# Designing a minibinder against an I36 peptidase inhibitor

The target is a protein of peptidase inhibitor family I36 from Actinomycetes, or possibly one domain of it.

Target sequence: MRSRTLSVAFGTAIMMGGAIFGAAPAQAAGCPADSLCLYNDTDYEGIEYDFRSRLGCITLNAVLNGQANDRASSLYNNTGLVQRLYQDYEEGGKYIKISPGQAYADLRSIGIWNADHSYAGVNTFNDRISSFCGSNS

Starting binder, 66 residues: RSLFERLRRFAENATPEEWAEQEAERREQEAEAARKADDPNTLVVRIRFKSADPDAPDAVGYYLVP

Modelled complex:
Amino acid sequence: MRSRTLSVAFGTAIMMGGAIFGAAPAQAAGCPADSLCLYNDTDYEGIEYDFRSRLGCITLNAVLNGQANDRASSLYNNTGLVQRLYQDYEEGGKYIKISPGQAYADLRSIGIWNADHSYAGVNTFNDRISSFCGSNS
Amino acid sequence: RSLFERLRRFAENATPEEWAEQEAERREQEAEAARKADDPNTLVVRIRFKSADPDAPDAVGYYLVP
């Protein structure tokens, strides 16, 4: 990666992790501070929907005439809140949990939580996000 | 016609002159969104058609949901 070659040591293992910590990913640098940014393609590409940070919950079908519903393939949580993103409306179903500052380039492989908060393992959440909630924890 | 559809068509078809005019509108929308950032009754959403070409402009719009 041309713009992210800052490694002290060279090689895939040196620069690598699924999640990016400390600095925003280069492709997600346009995500505003205090926004949860959802992207309709992987690698922070495609249409970007930047939701200003707030406590509480949003059902995507109720905003933007549903245009953001079930469209996210990558995301960046540039808020100070934990974001739980759910597969069903009104915080229903399985969800992914994204800590402040976390970004995921590909929602096709991400850790998923069951509605009872037990861990469901790694699977796809691509094009599944229908609601989300911001909270301090 | 939704904000999403207007932005999509703009990004696909706009001339350089239209891009210059859009910049003024974008700044005004951005200022309004900033004024509403702390309003608990207003959800602020920014929509961006991100260009794959770093030298090309992005189309940006704001949606304020009461």

The site centers on a target strand running from Glu48 to Arg52, where charged and aromatic side chains alternate. Nearby, the target's Ile47, Ile58, Val63 and Leu64 offer nonpolar surface. The starting binder lays its first strand alongside this target strand, supported by a second strand and a helix.

Every structure and outcome here is computed, and none has been measured. Each design alters the incumbent, the best binder up to that point, and is compared with it.

## The first strand and first helix

Problem 1. The binder's Leu43, in its first strand, rests against the target's Ile58. What does valine in place of Leu43 do?

Solution. It comes out behind in the prediction, and the starting binder stays. The complex cannot be modelled reliably, so the new contacts are unknown. Valine suits strands but is shorter than leucine, and may not reach Ile58.

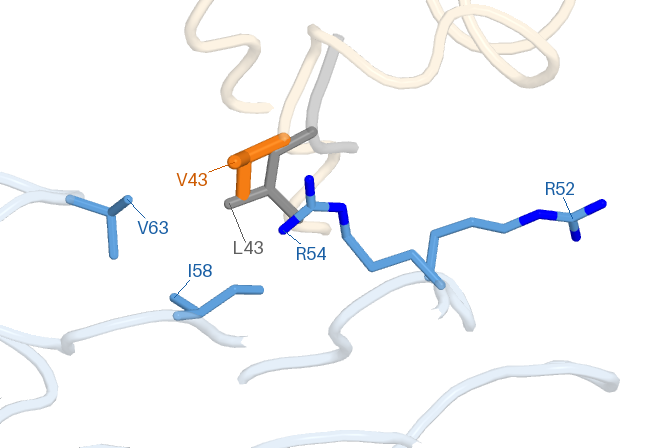
Valine (new, orange) in place of the binder's Leu43 (old, gray), with the target's Arg52, Arg54, Ile58 and Val63 in blue. Each close-up shows one of several predicted models, with close polar atoms joined by dashes; a bond that most other predictions lack is treated as absent in the text.

Problem 2. In the binder's first helix, Phe4 lies against the target's Ile47 and Gln67. How does tyrosine in place of Phe4 compare?

Solution. The two score about level, and phenylalanine is retained. Tyrosine keeps both contacts and adds the target's Tyr49. The shared aromatic ring probably does the work, with little gained from the hydroxyl.

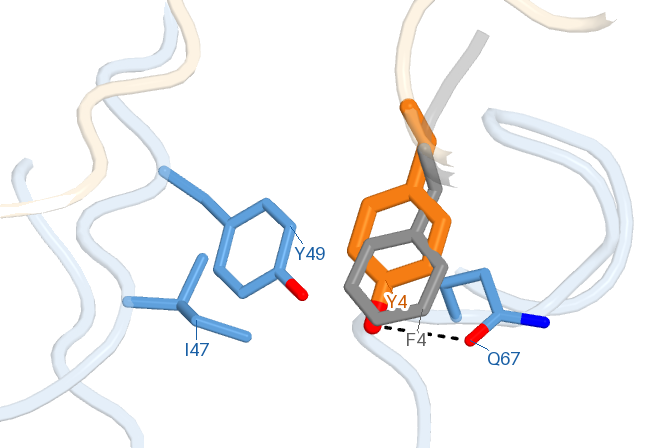
Tyrosine in place of the binder's Phe4, with the target's Ile47, Tyr49 and Gln67.

Problem 3. The binder's first-strand Arg46 forms salt bridges with the target's Glu48 and Asp50, pairs backbones with Asp50, touches Pro32 and hydrogen-bonds to the Gly30 backbone. The binder's loop residue Lys50 hydrogen-bonds to the backbones of the target's Gln27 and Tyr44. What follows from glutamine in place of Arg46 and leucine in place of Lys50?

Solution. This design scores below the incumbent and is dropped, with no dependable model of its complex. Losing positive charge beside two target acids is a plausible cause, but the substitutions cannot be judged separately.

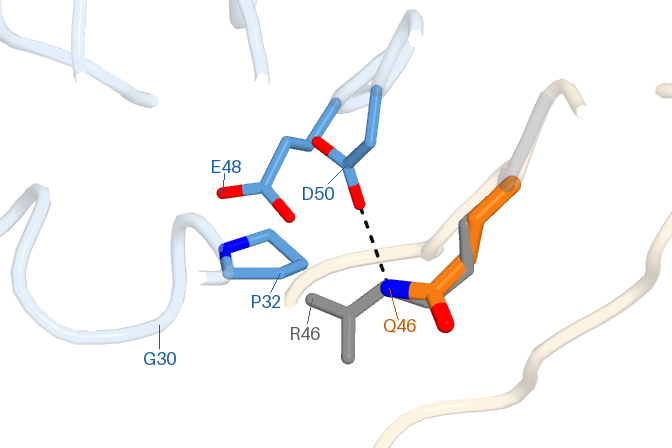
Glutamine in place of the binder's Arg46, with the target's Gly30, Pro32, Glu48 and Asp50.

## The second strand and the loops

Problem 4. Tyr63, in the binder's second strand, leans on the target's Leu64. How does glutamine in place of Tyr63 fare?

Solution. It comes out ahead in the prediction and becomes the incumbent. Glutamine still touches Leu64 and also hydrogen-bonds to its backbone, while the binder's Leu43 gains contact with the target's Arg54. A flexible amide seems to suit this loop because it meets a polar backbone group as well as a nonpolar side chain.

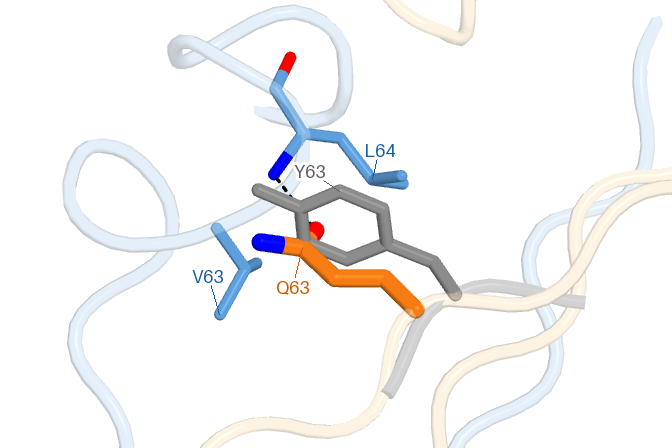
Glutamine in place of the binder's Tyr63, with the target's Val63 and Leu64.

Problem 5. The binder's Gln63 touches and hydrogen-bonds to the target's Leu64, while Glu23, in the binder's second helix, has no lasting target contact. What happens with aspartate in place of Glu23 and tyrosine in place of Gln63?

Solution. The pair scores below the incumbent and is discarded. Asp23 stays clear of the target. Tyr63 touches the target's Val63 and Leu64 but lacks the hydrogen bond. Problem 4 isolates this exchange in the other direction, so position 63 is the likely cause.

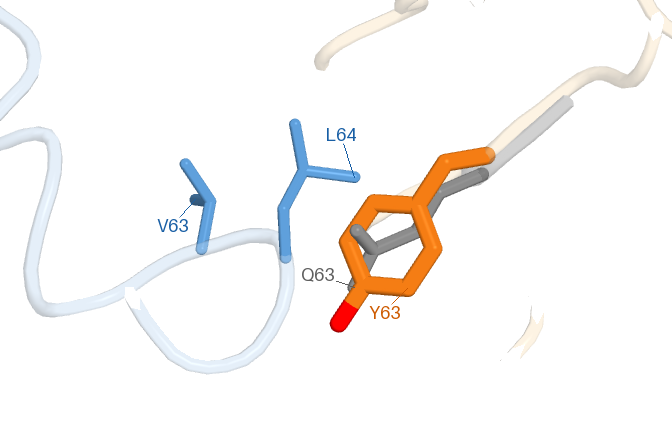
Tyrosine in place of the binder's Gln63, with the target's Val63 and Leu64.

Problem 6. Binder loops flank the first strand. In one, Thr42 makes no regular target contact, and in the other, Lys50 hydrogen-bonds to the backbone of the target's Tyr44. What is the effect of valine in place of Thr42 and proline in place of Lys50?

Solution. The prediction puts this design ahead, and both substitutions carry forward. Val42 grazes the target's Arg54, Pro50 settles against the target's Gly46, and the binder's Arg46 loses touch with the target's Pro32. Proline may stiffen the strand's exit while fitting closely against glycine, though this design cannot apportion the credit.

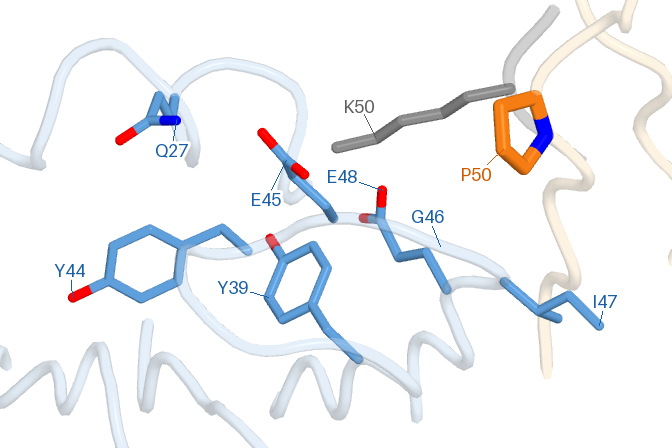
Proline in place of the binder's Lys50, with nearby target residues including Tyr44, Gly46 and Ile47.

Problem 7. Ala37, in the binder's second helix, just brushes the target's Arg52. The binder's first-strand Arg48 lies against the target's Glu48, with both a salt bridge and backbone pairing. Where do tyrosine in place of Ala37 and phenylalanine in place of Arg48 leave the design?

Solution. It falls far behind in the prediction and is set aside, with no trustworthy binding arrangement. Phenylalanine cannot form the salt bridge, and tyrosine may crowd Arg52. Either or both could be responsible.

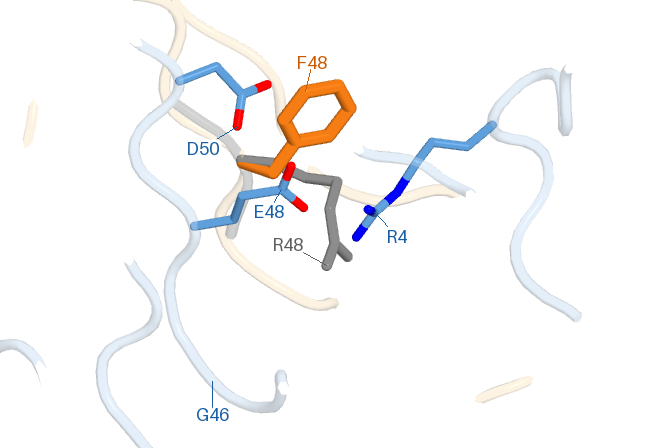
Phenylalanine in place of the binder's Arg48, with the target's Arg4, Gly46, Glu48 and Asp50.

Problem 8. The binder's Val42 skims the target's Arg54, and its loop residue Ala56 has no persistent target contact. What do threonine in place of Val42 and leucine in place of Ala56 do?

Solution. The score is about unchanged, so the incumbent stands. Thr42 also skims Arg54, and Leu56 stays off the target. The binder's Gln63 loses a hydrogen bond to the backbone of the target's Ala62. Unless the substitutions offset each other, this points to Pro50 as the main contributor in Problem 6.

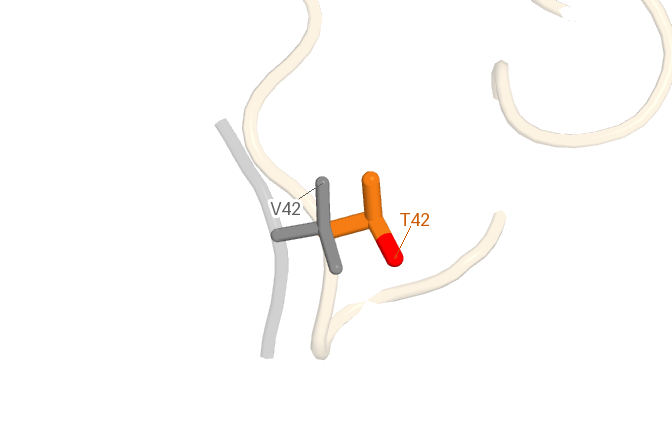
Threonine in place of the binder's Val42, with no target residue near enough to draw.

## The first strand and the loop leading into it

Problem 9. The binder's Arg46 meets the target's Asp50 through backbone pairing, side-chain contact and a salt bridge. Further along the strand, the binder's Phe49 touches the target's Ile47. How does the design fare with leucine in place of both Arg46 and Phe49?

Solution. It scores far below the incumbent, yields no reliable complex and is not kept. Leucine offers Asp50 no countercharge, which may explain the drop, but the smaller side chain at binder position 49 could contribute too.

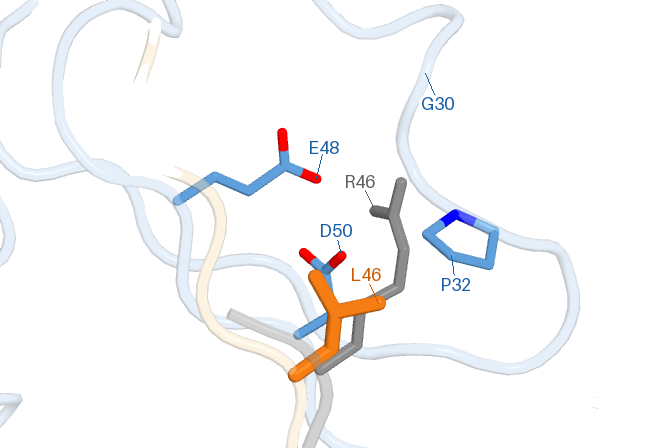
Leucine in place of the binder's Arg46, with the target's Gly30, Pro32, Glu48 and Asp50.

Problem 10. Asp38, in the binder loop before the first strand, forms a salt bridge with the target's Arg52. What does threonine in place of Asp38 do?

Solution. Threonine comes out behind in the prediction, so aspartate stays. Thr38 keeps no regular contact with the target. As this is the only substitution, the lost charge pair is the likely reason.

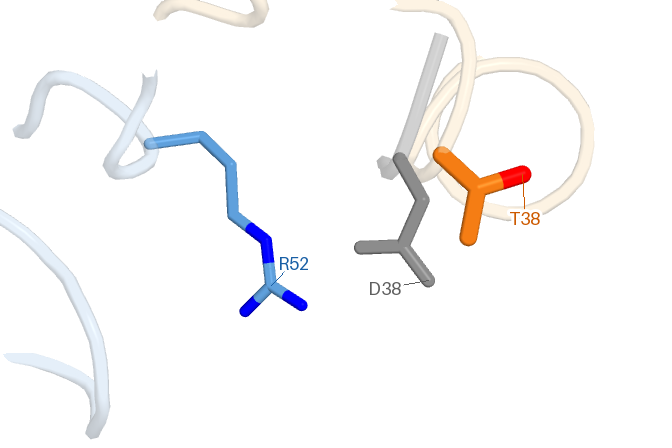
Threonine in place of the binder's Asp38, with the target's Arg52.

Problem 11. The binder's Asp38 and Arg46 form salt bridges with the target's Arg52 and Asp50, respectively. What follows from serine in place of Asp38 and alanine in place of Arg46?

Solution. The design lands far below the incumbent and is dropped. Ser38 loses contact, and Ala46 retains only the backbone pairing with Asp50. The binder shifts, and its Leu3 and Phe4 leave the target's Leu64. Backbone pairing alone seems insufficient to hold the original arrangement without these charges.

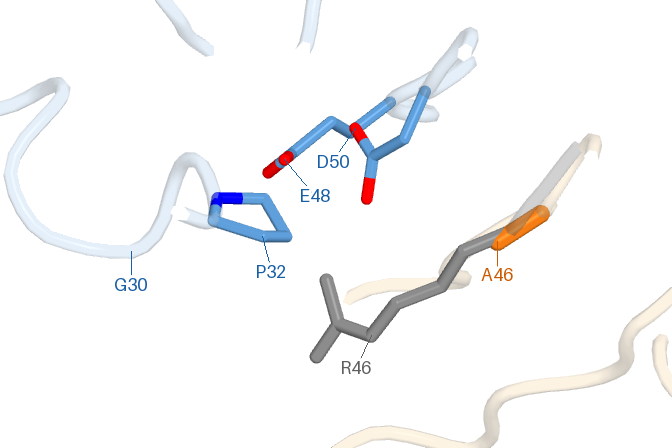
Alanine in place of the binder's Arg46, with the target's Gly30, Pro32, Glu48 and Asp50.

Problem 12. Gln22, in the binder's second helix, has no lasting target contact, and the binder's Val42 lightly touches the target's Arg54. How do leucine in place of Gln22 and tyrosine in place of Val42 compare?

Solution. They come out behind in the prediction, and neither is kept. Leu22 stays off the target and Tyr42 only grazes Arg54, yet the binder shifts and its Phe4 loses the target's Leu64. Contacts at the substituted positions do not explain the result.

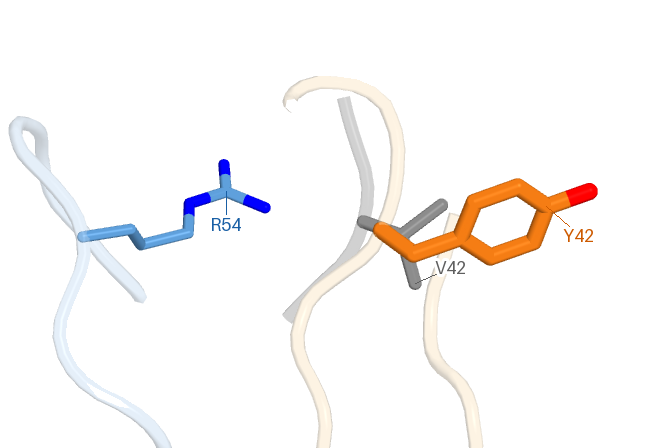
Tyrosine in place of the binder's Val42, with the target's Arg54.

Problem 13. The backbone of the binder's loop residue Pro40 hydrogen-bonds to the target's Arg54, and the binder's Arg46 pairs with the target's Asp50 by backbone and charge. What happens with aspartate in place of Pro40 and asparagine in place of Arg46?

Solution. This design scores far below the incumbent and is discarded, its binding arrangement uncertain. Asparagine is short and neutral, and removing proline may loosen the loop. Every design lacking Arg46 has fallen behind, though always with a second substitution.

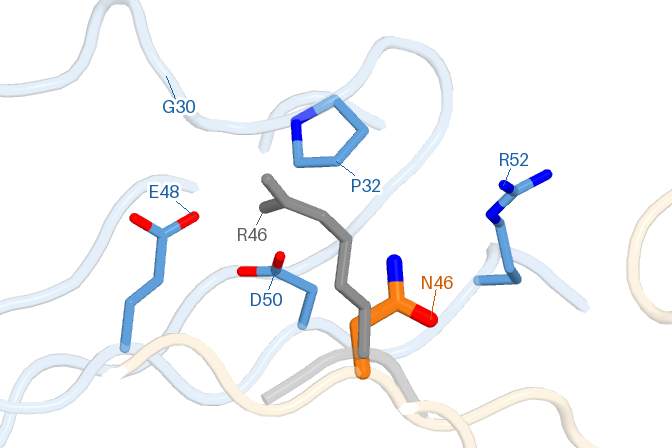
Asparagine in place of the binder's Arg46, with the target's Gly30, Pro32, Glu48, Asp50 and Arg52.

## The nonpolar contacts

Problem 14. The binder's Phe49 rests on the target's Ile47, while the binder's Ala56 makes no regular contact. What do methionine in place of Phe49 and leucine in place of Ala56 do?

Solution. Together they score above the incumbent and replace it. Met49 keeps the Ile47 contact, and Leu56 stays off the target. The binder's Phe4, Val45 and Arg46 gain the target's Tyr49, Leu64 and Pro32, respectively, while its Leu3 and Phe4 leave Leu64 and its Leu43 leaves the target's Phe51. Flexible methionine may let the interface settle better. Leu56 brings no evident gain in Problem 8, which points toward Met49 without isolating it.

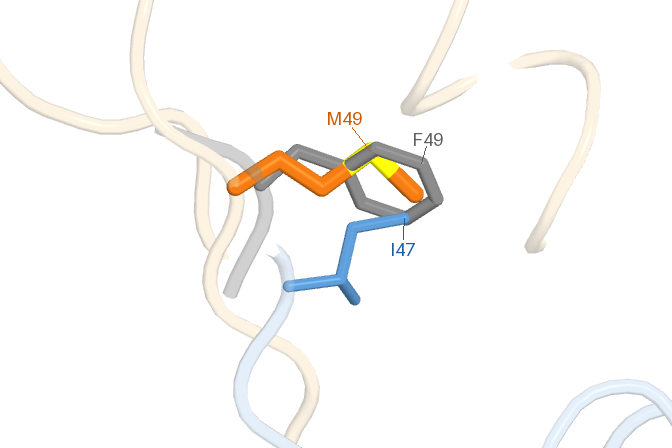
Methionine in place of the binder's Phe49, with the target's Ile47.

Problem 15. The binder's Phe4 touches the target's Ile47, Tyr49 and Gln67, whereas its loop residue Pro54 has no consistent contact. How do leucine in place of Phe4 and alanine in place of Pro54 fare?

Solution. The prediction leaves them far behind, and the incumbent remains. Leu4 reaches only Ile47, and Ala54 stays off the target. Despite some new contacts elsewhere, salt bridges from the binder's Asp38 to the target's Arg52 and from its Arg46 to the target's Glu48 disappear. Since tyrosine is tolerated at position 4, a broad ring may be needed, although losing proline could also matter.

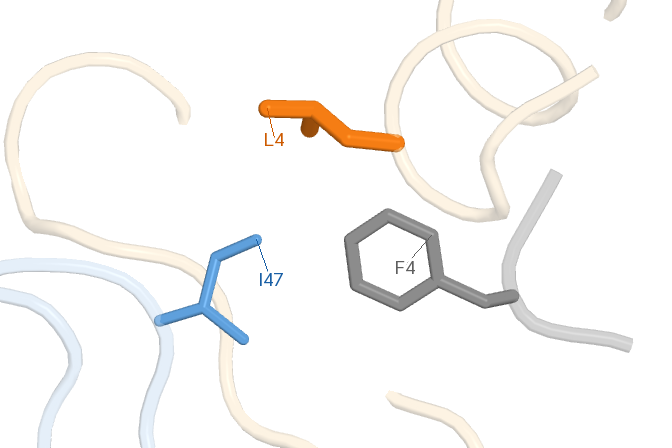
Leucine in place of the binder's Phe4 beside the target's Ile47, with the old binder laid onto the new pose.

Problem 16. Val65, in the binder's second strand, touches the target's Val63. What does isoleucine in place of Val65 do?

Solution. It scores roughly even, and valine is kept. Isoleucine touches the target's Ala62 as well as Val63, while contacts elsewhere are both gained and lost. The extra carbon appears to fit without adding a net benefit.

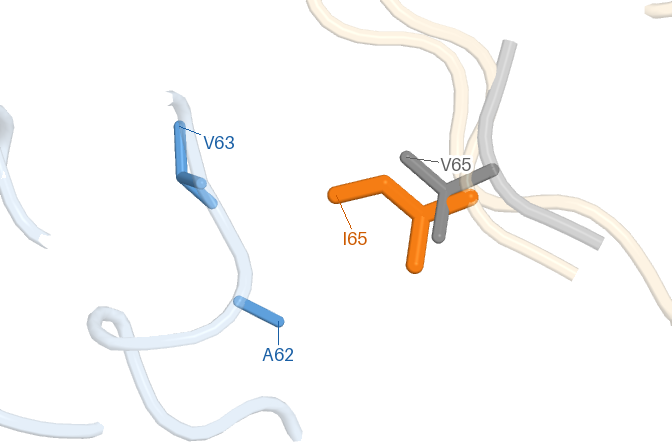
Isoleucine in place of the binder's Val65, with the target's Ala62 and Val63.

## What this target wants from a binder

The best design overall is that of Problem 14, carrying Val42, Met49, Pro50, Leu56 and Gln63. It comes out far ahead of the starting binder in the prediction, and its interface is modelled with confidence.

Final binder: RSLFERLRRFAENATPEEWAEQEAERREQEAEAARKADDPNVLVVRIRMPSADPDLPDAVGYQLVP

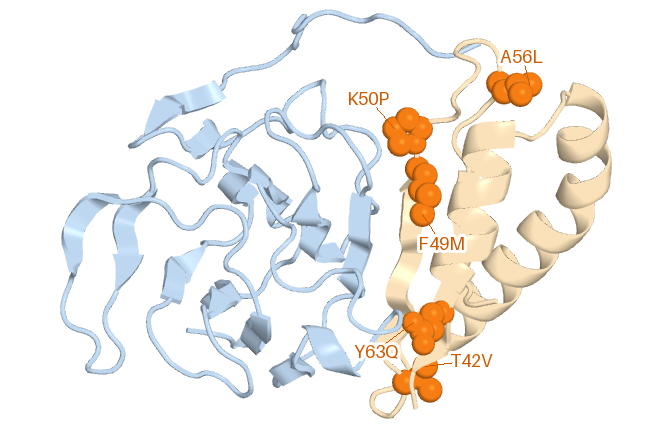
The whole final complex, with the target in pale blue, the binder in pale orange and side chains that differ from the start as orange spheres.

The predictions favor a binder strand whose Val44, Arg46 and Arg48 pair backbones with the target's Arg52, Asp50 and Glu48, backed by complementary charges. That means arginines at binder positions 46 and 48 for the target's acids, and aspartate at 38 for its Arg52. Of these charges, only Asp38 is tested alone.

Around this strand, they favor leucine at binder position 43 against the target's Ile58, an aromatic ring at 4 against its Ile47, Tyr49 and Gln67, and glutamine at 63 to reach its Leu64 backbone. Valine or isoleucine serves at binder position 65. Methionine at 49 and proline at 50, against the target's Ile47 and Gly46, belong to favored designs, though each arrives with another substitution.

The predictions argue against neutralizing the salt bridges, shortening the binder's Leu43 or restoring its Tyr63. On the weaker evidence of paired substitutions, they also disfavor leucine at binder position 4 and bulky rings at 37 or 42.